Editing a minibinder against a Gardnerella helix-turn-helix protein

The target is a helix-turn-helix domain-containing protein from Gardnerella.

Target sequence: MGTVSKLYVGHITSTTPLSVSVVTAMEMLGYKDRRSVLKLVYQGKLKASRPTGRKILIDYDSLVKLVKGEEK

Starting binder sequence: SPSEEADNIAFIITERVPKAIGAPEAFDKVFDAGSEALKKGPDAFVKTAVKVLSKLVSPEKVKIGEKVAKEAIKDLS

In silico complex, binder last:
Amino acid sequence: MGTVSKLYVGHITSTTPLSVSVVTAMEMLGYKDRRSVLKLVYQGKLKASRPTGRKILIDYDSLVKLVKGEEK
Amino acid sequence: SPSEEADNIAFIITERVPKAIGAPEAFDKVFDAGSEALKKGPDAFVKTAVKVLSKLVSPEKVKIGEKVAKEAIKDLS
Repeated sequence: MGTVSKLYVGHITSTTPLSVSVVTAMEMLGYKDRRSVLKLVYQGKLKASRPTGRKILIDYDSLVKLVKGEEK
Repeated sequence: SPSEEADNIAFIITERVPKAIGAPEAFDKVFDAGSEALKKGPDAFVKTAVKVLSKLVSPEKVKIGEKVAKEAIKDLS
């Protein structure tokens, strides 16, 4: 009983991602082109990281801020 | 996916080029053409980047852009 409650609370609190893929960011923004997302990164409108040097991850907080109406 | 990886790699390589040659307006064209070319490999990327840059900047800056693109590719390998 307590284990199930802890698991649900843990899953709820741990479901906010730190970062998302470029494809996921594209889908969340409603764009149809990955390059449009990457151009926003180049413009400084989205924050990104490269943890392995070849992979680009979009900072989740910056994506939320853009969606909330800081988007041009 | 292979297409997502190609776009990401093209971005990583391209973002160095406009800064190195002082031509921020070159980013979009090099990135778009380079991303498509990268599907054929890094040599195709470099050849395409040189072709695009030759229409936008001086021959000296094209050589710098080519060198920077090759260095970026080497850093990823």

All structures and changes in binding described here are computed, and none is measured.

The first mutant carries F11->I and is far less likely to bind than the starting design, by the model. In the starting design, F11 on binder helix 1 rests against a hydrophobic patch formed by target L38, V41, Y42 and I56. With isoleucine there, the binder cannot be placed reliably on the target. Hydrophobicity alone seems insufficient, perhaps because a short, branched side chain cannot cover what a flat ring covers. The starting design remains the current lead.

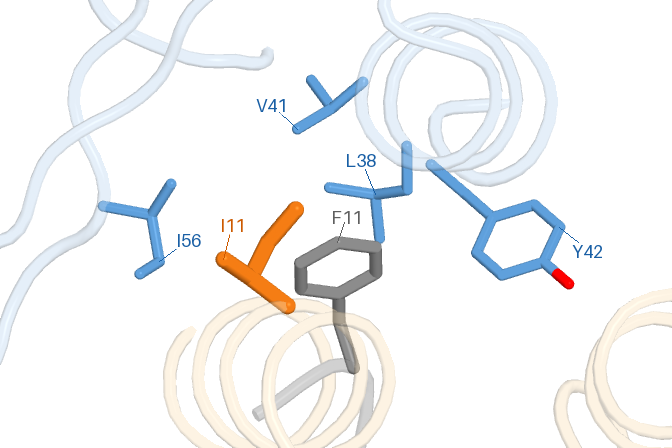
Binder edit F11->I, with the old side chain in gray, the new one in orange, and target L38, V41, Y42 and I56 in blue. Dashes in these pictures mark polar contacts in a single prediction; the text goes by what most predictions agree on, which may be fewer bonds.

Combining E15->R with D32->E is computed to be strongly unfavorable. In the current lead, binder E15 lies against target Y42 and forms a salt bridge with target R50, while D32 on binder helix 2 pairs with target K39. The mutant has no dependable bound arrangement. An arginine facing target R50 is a plausible source of repulsion, but its effect cannot be separated from that of the longer acid at position 32.

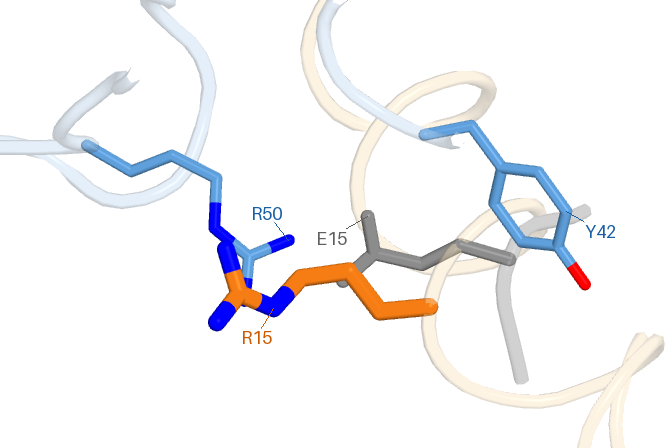
Binder edit E15->R near target Y42 and R50, with the mutant laid onto the current lead's pose.

With E15->L and L76->F, the modelled interface deteriorates sharply. Leucine cannot make the salt bridge that binder E15 makes with target R50. L76, on binder helix 4, originally leans on target R54 and shares a backbone hydrogen bond with it, and a bulkier ring may fit poorly there. The mutant's placement is too uncertain to show which edit matters.

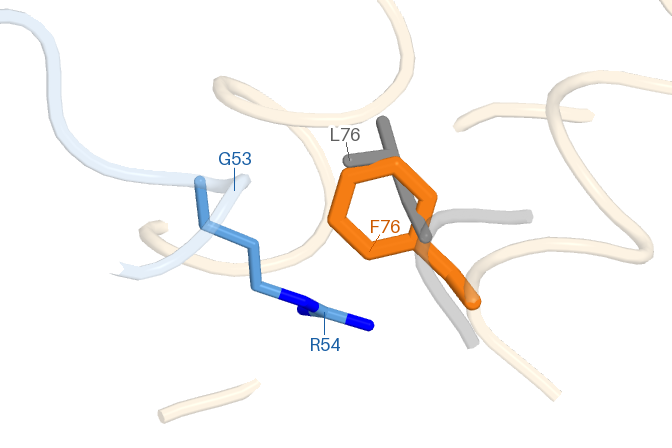
Binder edit L76->F beside target G53 and R54, with the mutant superimposed on the current lead's pose.

The set E4->K, I12->L, P24->V and S77->N is predicted to destabilize the complex severely. Beforehand, binder E4 contacts target V23 and R34, and binder I12 sits against target R50, R54 and I56. Binder P24 and S77 only graze target Y42 and R54, respectively. No trustworthy complex emerges afterward. Reversing a charge beside an arginine and reshaping the side chain at position 12 could both contribute.

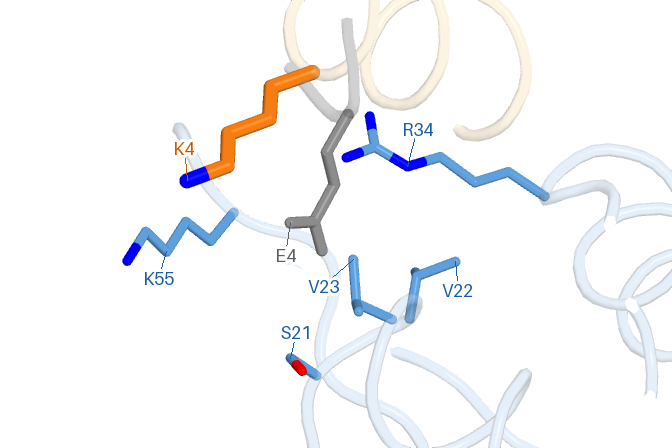
Binder edit E4->K with target S21, V22, V23, R34 and K55.

With P18->V and A20->S, both on binder helix 1, the modelled interface improves. Proline hardly reaches target Y42, whereas valine settles against it. Binder position 20 has no lasting target contact as either alanine or serine. Extra nonpolar contact with the tyrosine is the likeliest explanation, although neither edit is tested alone. Both are carried forward in the new current lead.

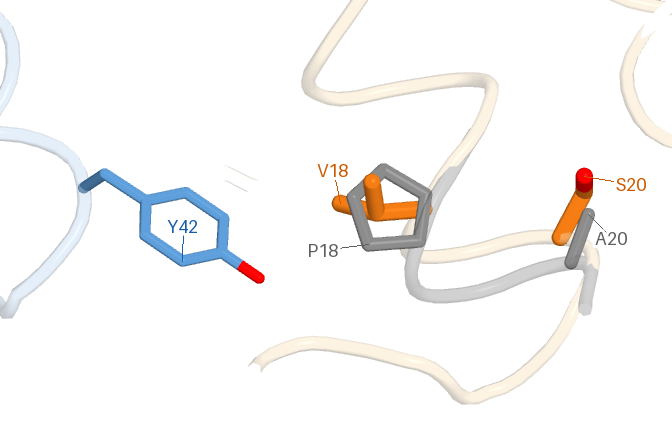
Binder edits P18->V and A20->S, shown with target Y42.

The single edit N8->E is predicted to stabilize the complex. Asparagine at this position on binder helix 1 touches only target I56. Glutamate keeps that contact, extends to target V22 and K55, forms a salt bridge with that lysine and hydrogen-bonds to the backbone of target I56. Binder E4 also gains a salt bridge to target K55. The added length and negative charge appear to suit this basic loop, and the mutant becomes the current lead.

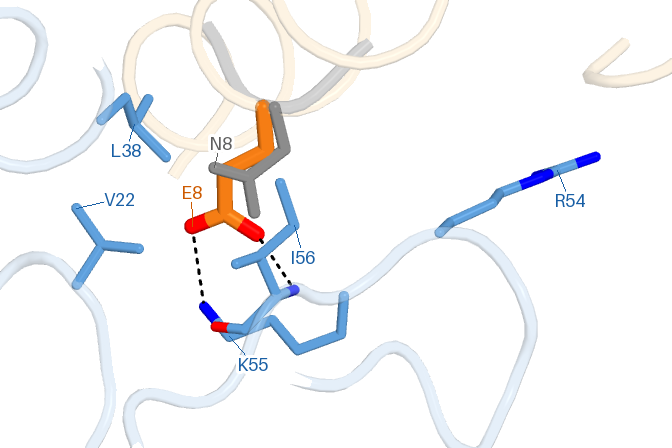
Binder edit N8->E among target V22, L38, R54, K55 and I56.

A mutant with E4->D, F11->Y, S35->K and L76->Q is much less likely to bind, by the model. Its position on the target is unresolved, so only the old contacts offer clues. Shortening binder E4 could pull its charge away from target K55, and lysine at binder position 35 puts a positive charge beside target R35. The edits also alter the ring on the hydrophobic patch and the residue bonded to target R54, so no single cause can be assigned.

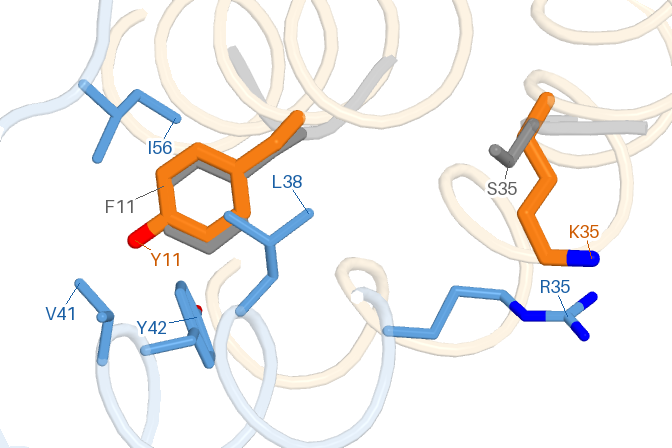
Binder edits F11->Y and S35->K with target R35, L38, V41, Y42 and I56.

Together, S3->E, I12->E, P24->K and F31->D are computed to be highly unfavorable. Binder position 3 loses its hydrogen bonds to target R34. F31, on binder helix 2, lies across target R35, L38 and K39, while the aspartate replacing it offers only a salt bridge to that arginine. Binder E12 pairs with target R50 but no longer lies against R54, and binder K24 gains contact with target Y42. The new charge pairs apparently cannot make up for the lost packing and hydrogen bonds, even on a basic surface.

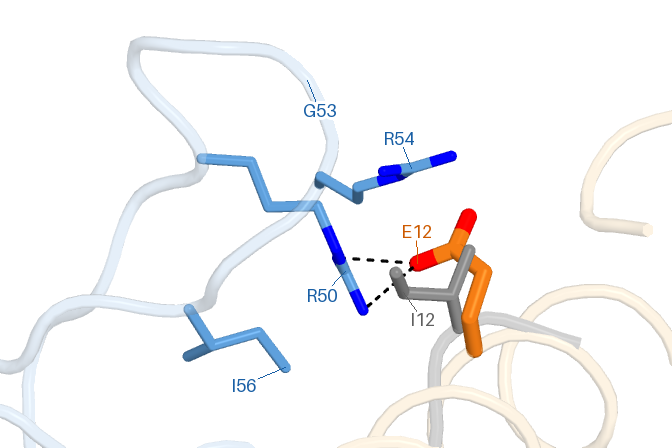
Binder edit I12->E beside target R50, G53, R54 and I56.

The modelled interface deteriorates greatly with D7->Y, F11->K, D32->W and L76->D. These edits remove the acids that link binder position 7 to target R34 and binder position 32 to target R35 and K39. They also put a charge where F11 meets the target's hydrophobic patch and replace the leucine next to target R54. Any of these could be costly, and the prediction gives no reliable geometry to distinguish them.

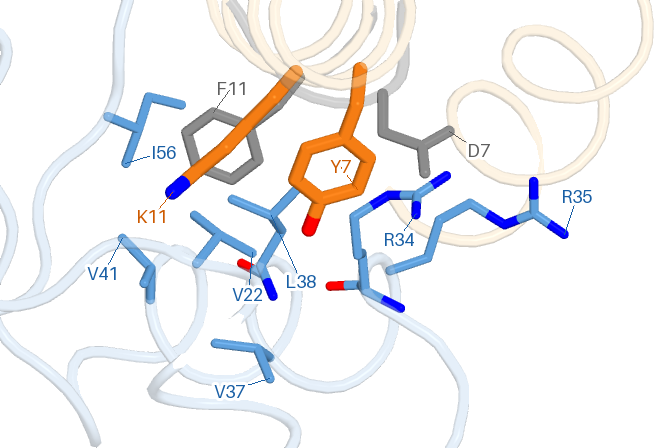
Binder edits D7->Y and F11->K, overlaid on the current lead's pose, with target V22, R34, R35, V37, L38, V41 and I56.

Introducing E8->N, S20->G, V52->T and K61->L is predicted to destabilize the complex. Binder N8 retains contact with target I56 but gives up the hydrogen bond to its backbone and the contacts with target V22 and K55. The salt bridge from binder E4 to target K55 goes too, though binder P24 gains contact with target Y42. The other edited positions have no steady partners on the target, which points to the reversal at position 8.

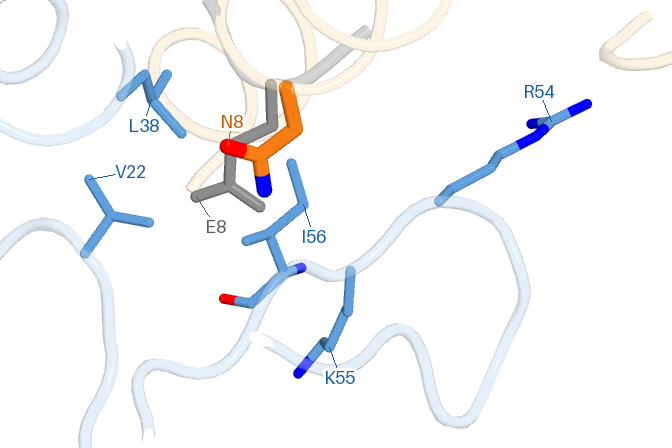
Binder edit E8->N with target V22, L38, R54, K55 and I56.

K47->D leaves predicted binding essentially unchanged. This position on binder helix 3 makes no persistent target contact with either charge, which probably explains the tolerance. Binder E8 loses some packing against target K55 without an evident cost. The edit is not carried forward.

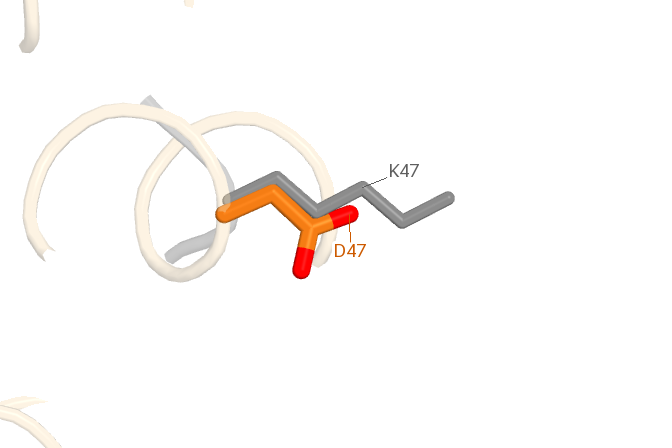
Binder edit K47->D, with no target residue near enough to be drawn.

On its own, F11->Y is computed to be about neutral. Tyrosine covers target L38, V41, Y42 and I56 as phenylalanine does, and adds a hydrogen bond to the backbone of target Y42 that brings no clear gain. Set beside the isoleucine result, this suggests that the aromatic ring is what matters. It also suggests that the earlier mutant containing Y11 suffers from its other edits or their combination. The current lead keeps F11.

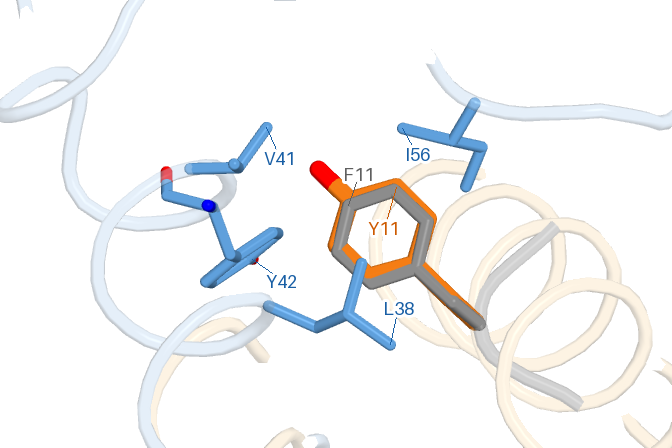
Binder edit F11->Y against target L38, V41, Y42 and I56.

The pair E8->R and D32->K makes the design far less likely to bind, by the model. Binder R8 still lies along target R54, K55 and I56 and hydrogen-bonds to the backbone of target R54, but the salt bridges to target K55 disappear. Binder K32 merely brushes target R35, where aspartate pairs with both R35 and K39. Gains elsewhere, including a salt bridge from binder E15 to target R50, do not compensate. Both edits bring positive charge to basic parts of the target, a likely reason for the loss.

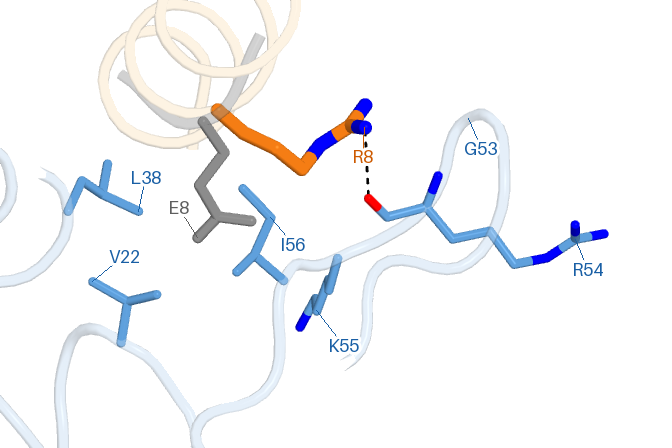
Binder edit E8->R among target V22, L38, G53, R54, K55 and I56.

E8->N with D75->E is computed to be unfavorable. Position 75 on binder helix 4 has no sustained target contact with either acid. Binder N8 again touches only target I56, and binder E4 again loses target K55. Because the companion edit is conservative, the result supports the value of glutamate at position 8.

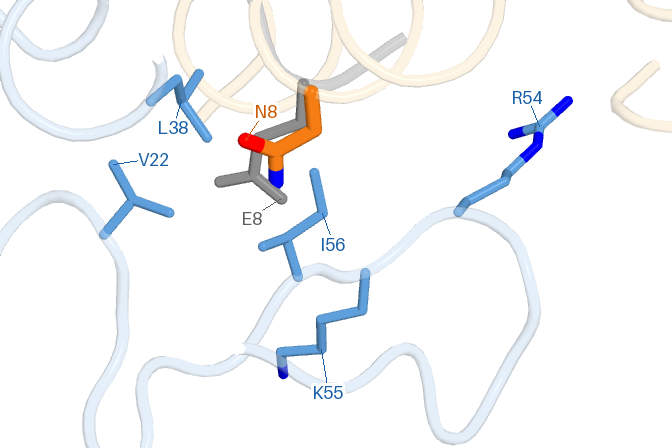
Binder edit E8->N beside target V22, L38, R54, K55 and I56.

With R16->W and P24->M, the modelled interface deteriorates. Binder R16 sits close to the like charge of target R50, and tryptophan removes that pairing while making only slight contact. Methionine on binder helix 2 meets target Y42 more fully than proline does. Both changes look helpful locally, so the contacts do not explain the result.

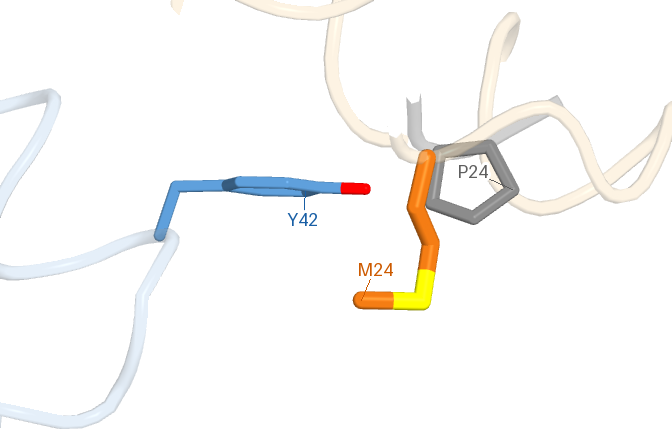
Binder edit P24->M next to target Y42.

A mutant carrying I9->L, D28->N, P42->S and K67->E is more likely to bind, by the model. L9 on binder helix 1 reaches target R54, where isoleucine has no regular contact. Binder N28 rests on target K39 as the aspartate does, and binder positions 42 and 67, on helices 3 and 4, stay out of steady contact. Binder S35 and E36 lose their packing against target R35. The leucine contact may help, as may the more negative overall charge, but no edit is isolated. All four pass into the current lead.

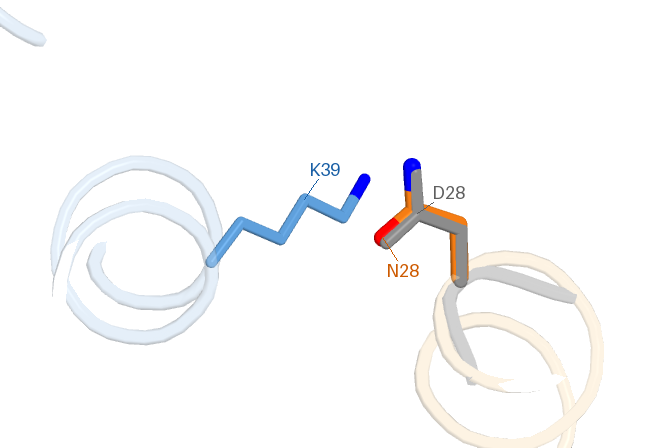
Binder edit D28->N next to target K39.

I12->L and S35->N are together predicted to destabilize the complex. Binder L12 keeps target R50 but exchanges R54 for I56, and binder L9 also loses target R54. Binder N35 lies against target R35 without the hydrogen bond that serine makes, and the backbone hydrogen bond between binder D32 and that arginine is lost. New contacts from binder E4 and D7 to target V23 and R34 seem too little to offset the looser hold on target R54 and R35.

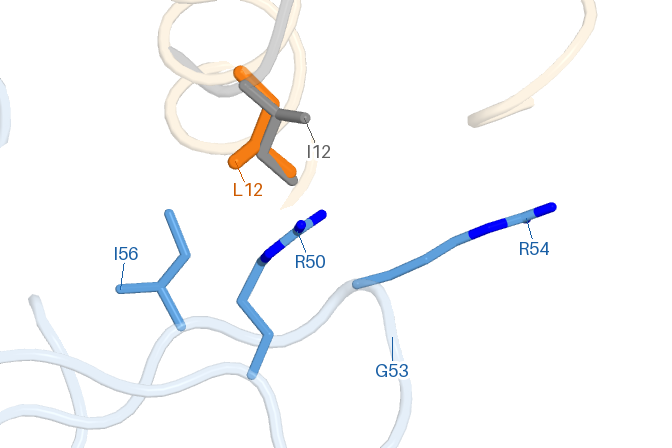
Binder edit I12->L with target R50, G53, R54 and I56.

The combination E8->N, E25->K, N28->D and G41->S is computed to be unfavorable. Binder position 28 contacts target K39 in either form, and binder positions 25 and 41 have no consistent target contact. Binder N8 is left with target I56 alone, and binder E4 loses its salt bridge. At target R35, binder S35 loses a hydrogen bond while E36 gains packing. The pattern resembles that of the earlier E8->N mutants.

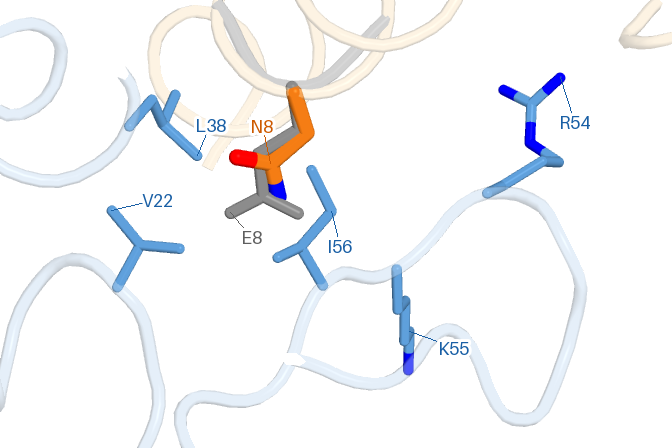
Binder edit E8->N, drawn with target V22, L38, R54, K55 and I56.

E8->N, L9->I, N28->D and D75->E make the design less likely to bind, by the model. The salt bridges to target K55 and the hydrogen bond to target I56 vanish, and binder I9 no longer reaches target R54. Contacts at binder positions 28 and 75 are unchanged. Reduced engagement of this target loop is the probable cause, and the current lead stands.

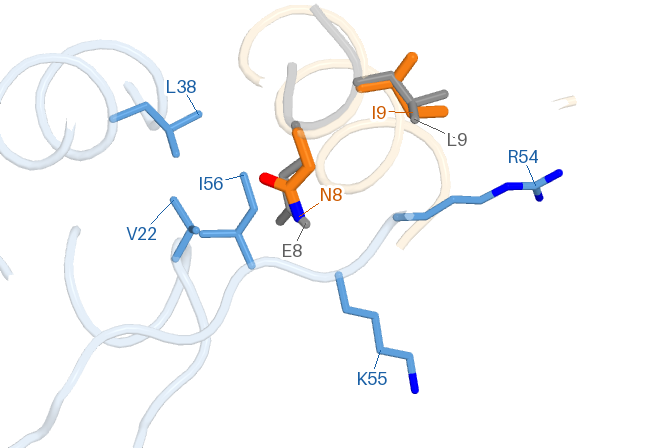
Binder edits E8->N and L9->I with target V22, L38, R54, K55 and I56.

The best design overall carries N8->E, I9->L, P18->V, A20->S, D28->N, P42->S and K67->E. It is predicted to be far more likely to bind than the starting design, and its interface is modelled with confidence.

Final binder sequence: SPSEEADELAFIITERVVKSIGAPEAFNKVFDAGSEALKKGSDAFVKTAVKVLSKLVSPEKVKIGEEVAKEAIKDLS

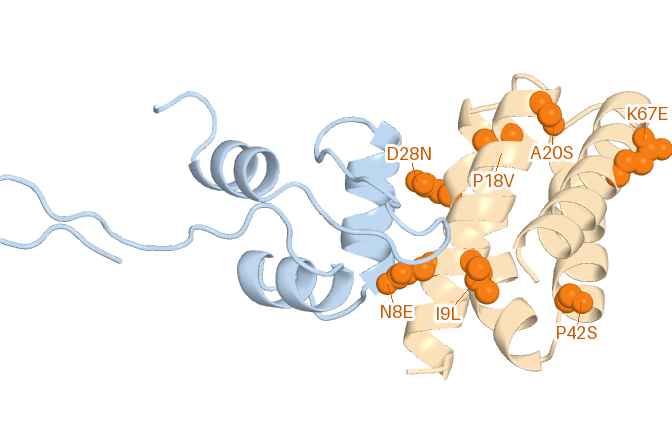
The whole final complex, with the target in pale blue, the binder in pale orange and the side chains that differ from the start as orange spheres.

The predictions favor a binder that covers the target's hydrophobic patch and places acids against the surrounding basic residues, mainly from helices 1 and 2. Binder position 11 is best served by an aromatic ring, phenylalanine or tyrosine, over target L38, V41, Y42 and I56. Glutamate at binder position 8 is the best-supported gain, engaging target K55 and the backbone of I56. Evidence from combined edits also favors nonpolar side chains nearby: binder V18 on target Y42, binder L9 and I12 on target R54, and binder F31 across target R35, L38 and K39. With the same caution, it favors keeping the binder acids E4, D7, E15 and D32, and the small hydrogen-bonding serines at positions 3 and 35.

The predictions argue against isoleucine at binder position 11 and asparagine at position 8. Mutants that put positive charge at binder positions 4, 8, 11, 15, 32 or 35 all fare much worse in the model, though always alongside other edits. Acids are not favored everywhere either: the mutant that substitutes them for binder I12 and F31 gains salt bridges yet is strongly disfavored, so those positions appear best kept hydrophobic.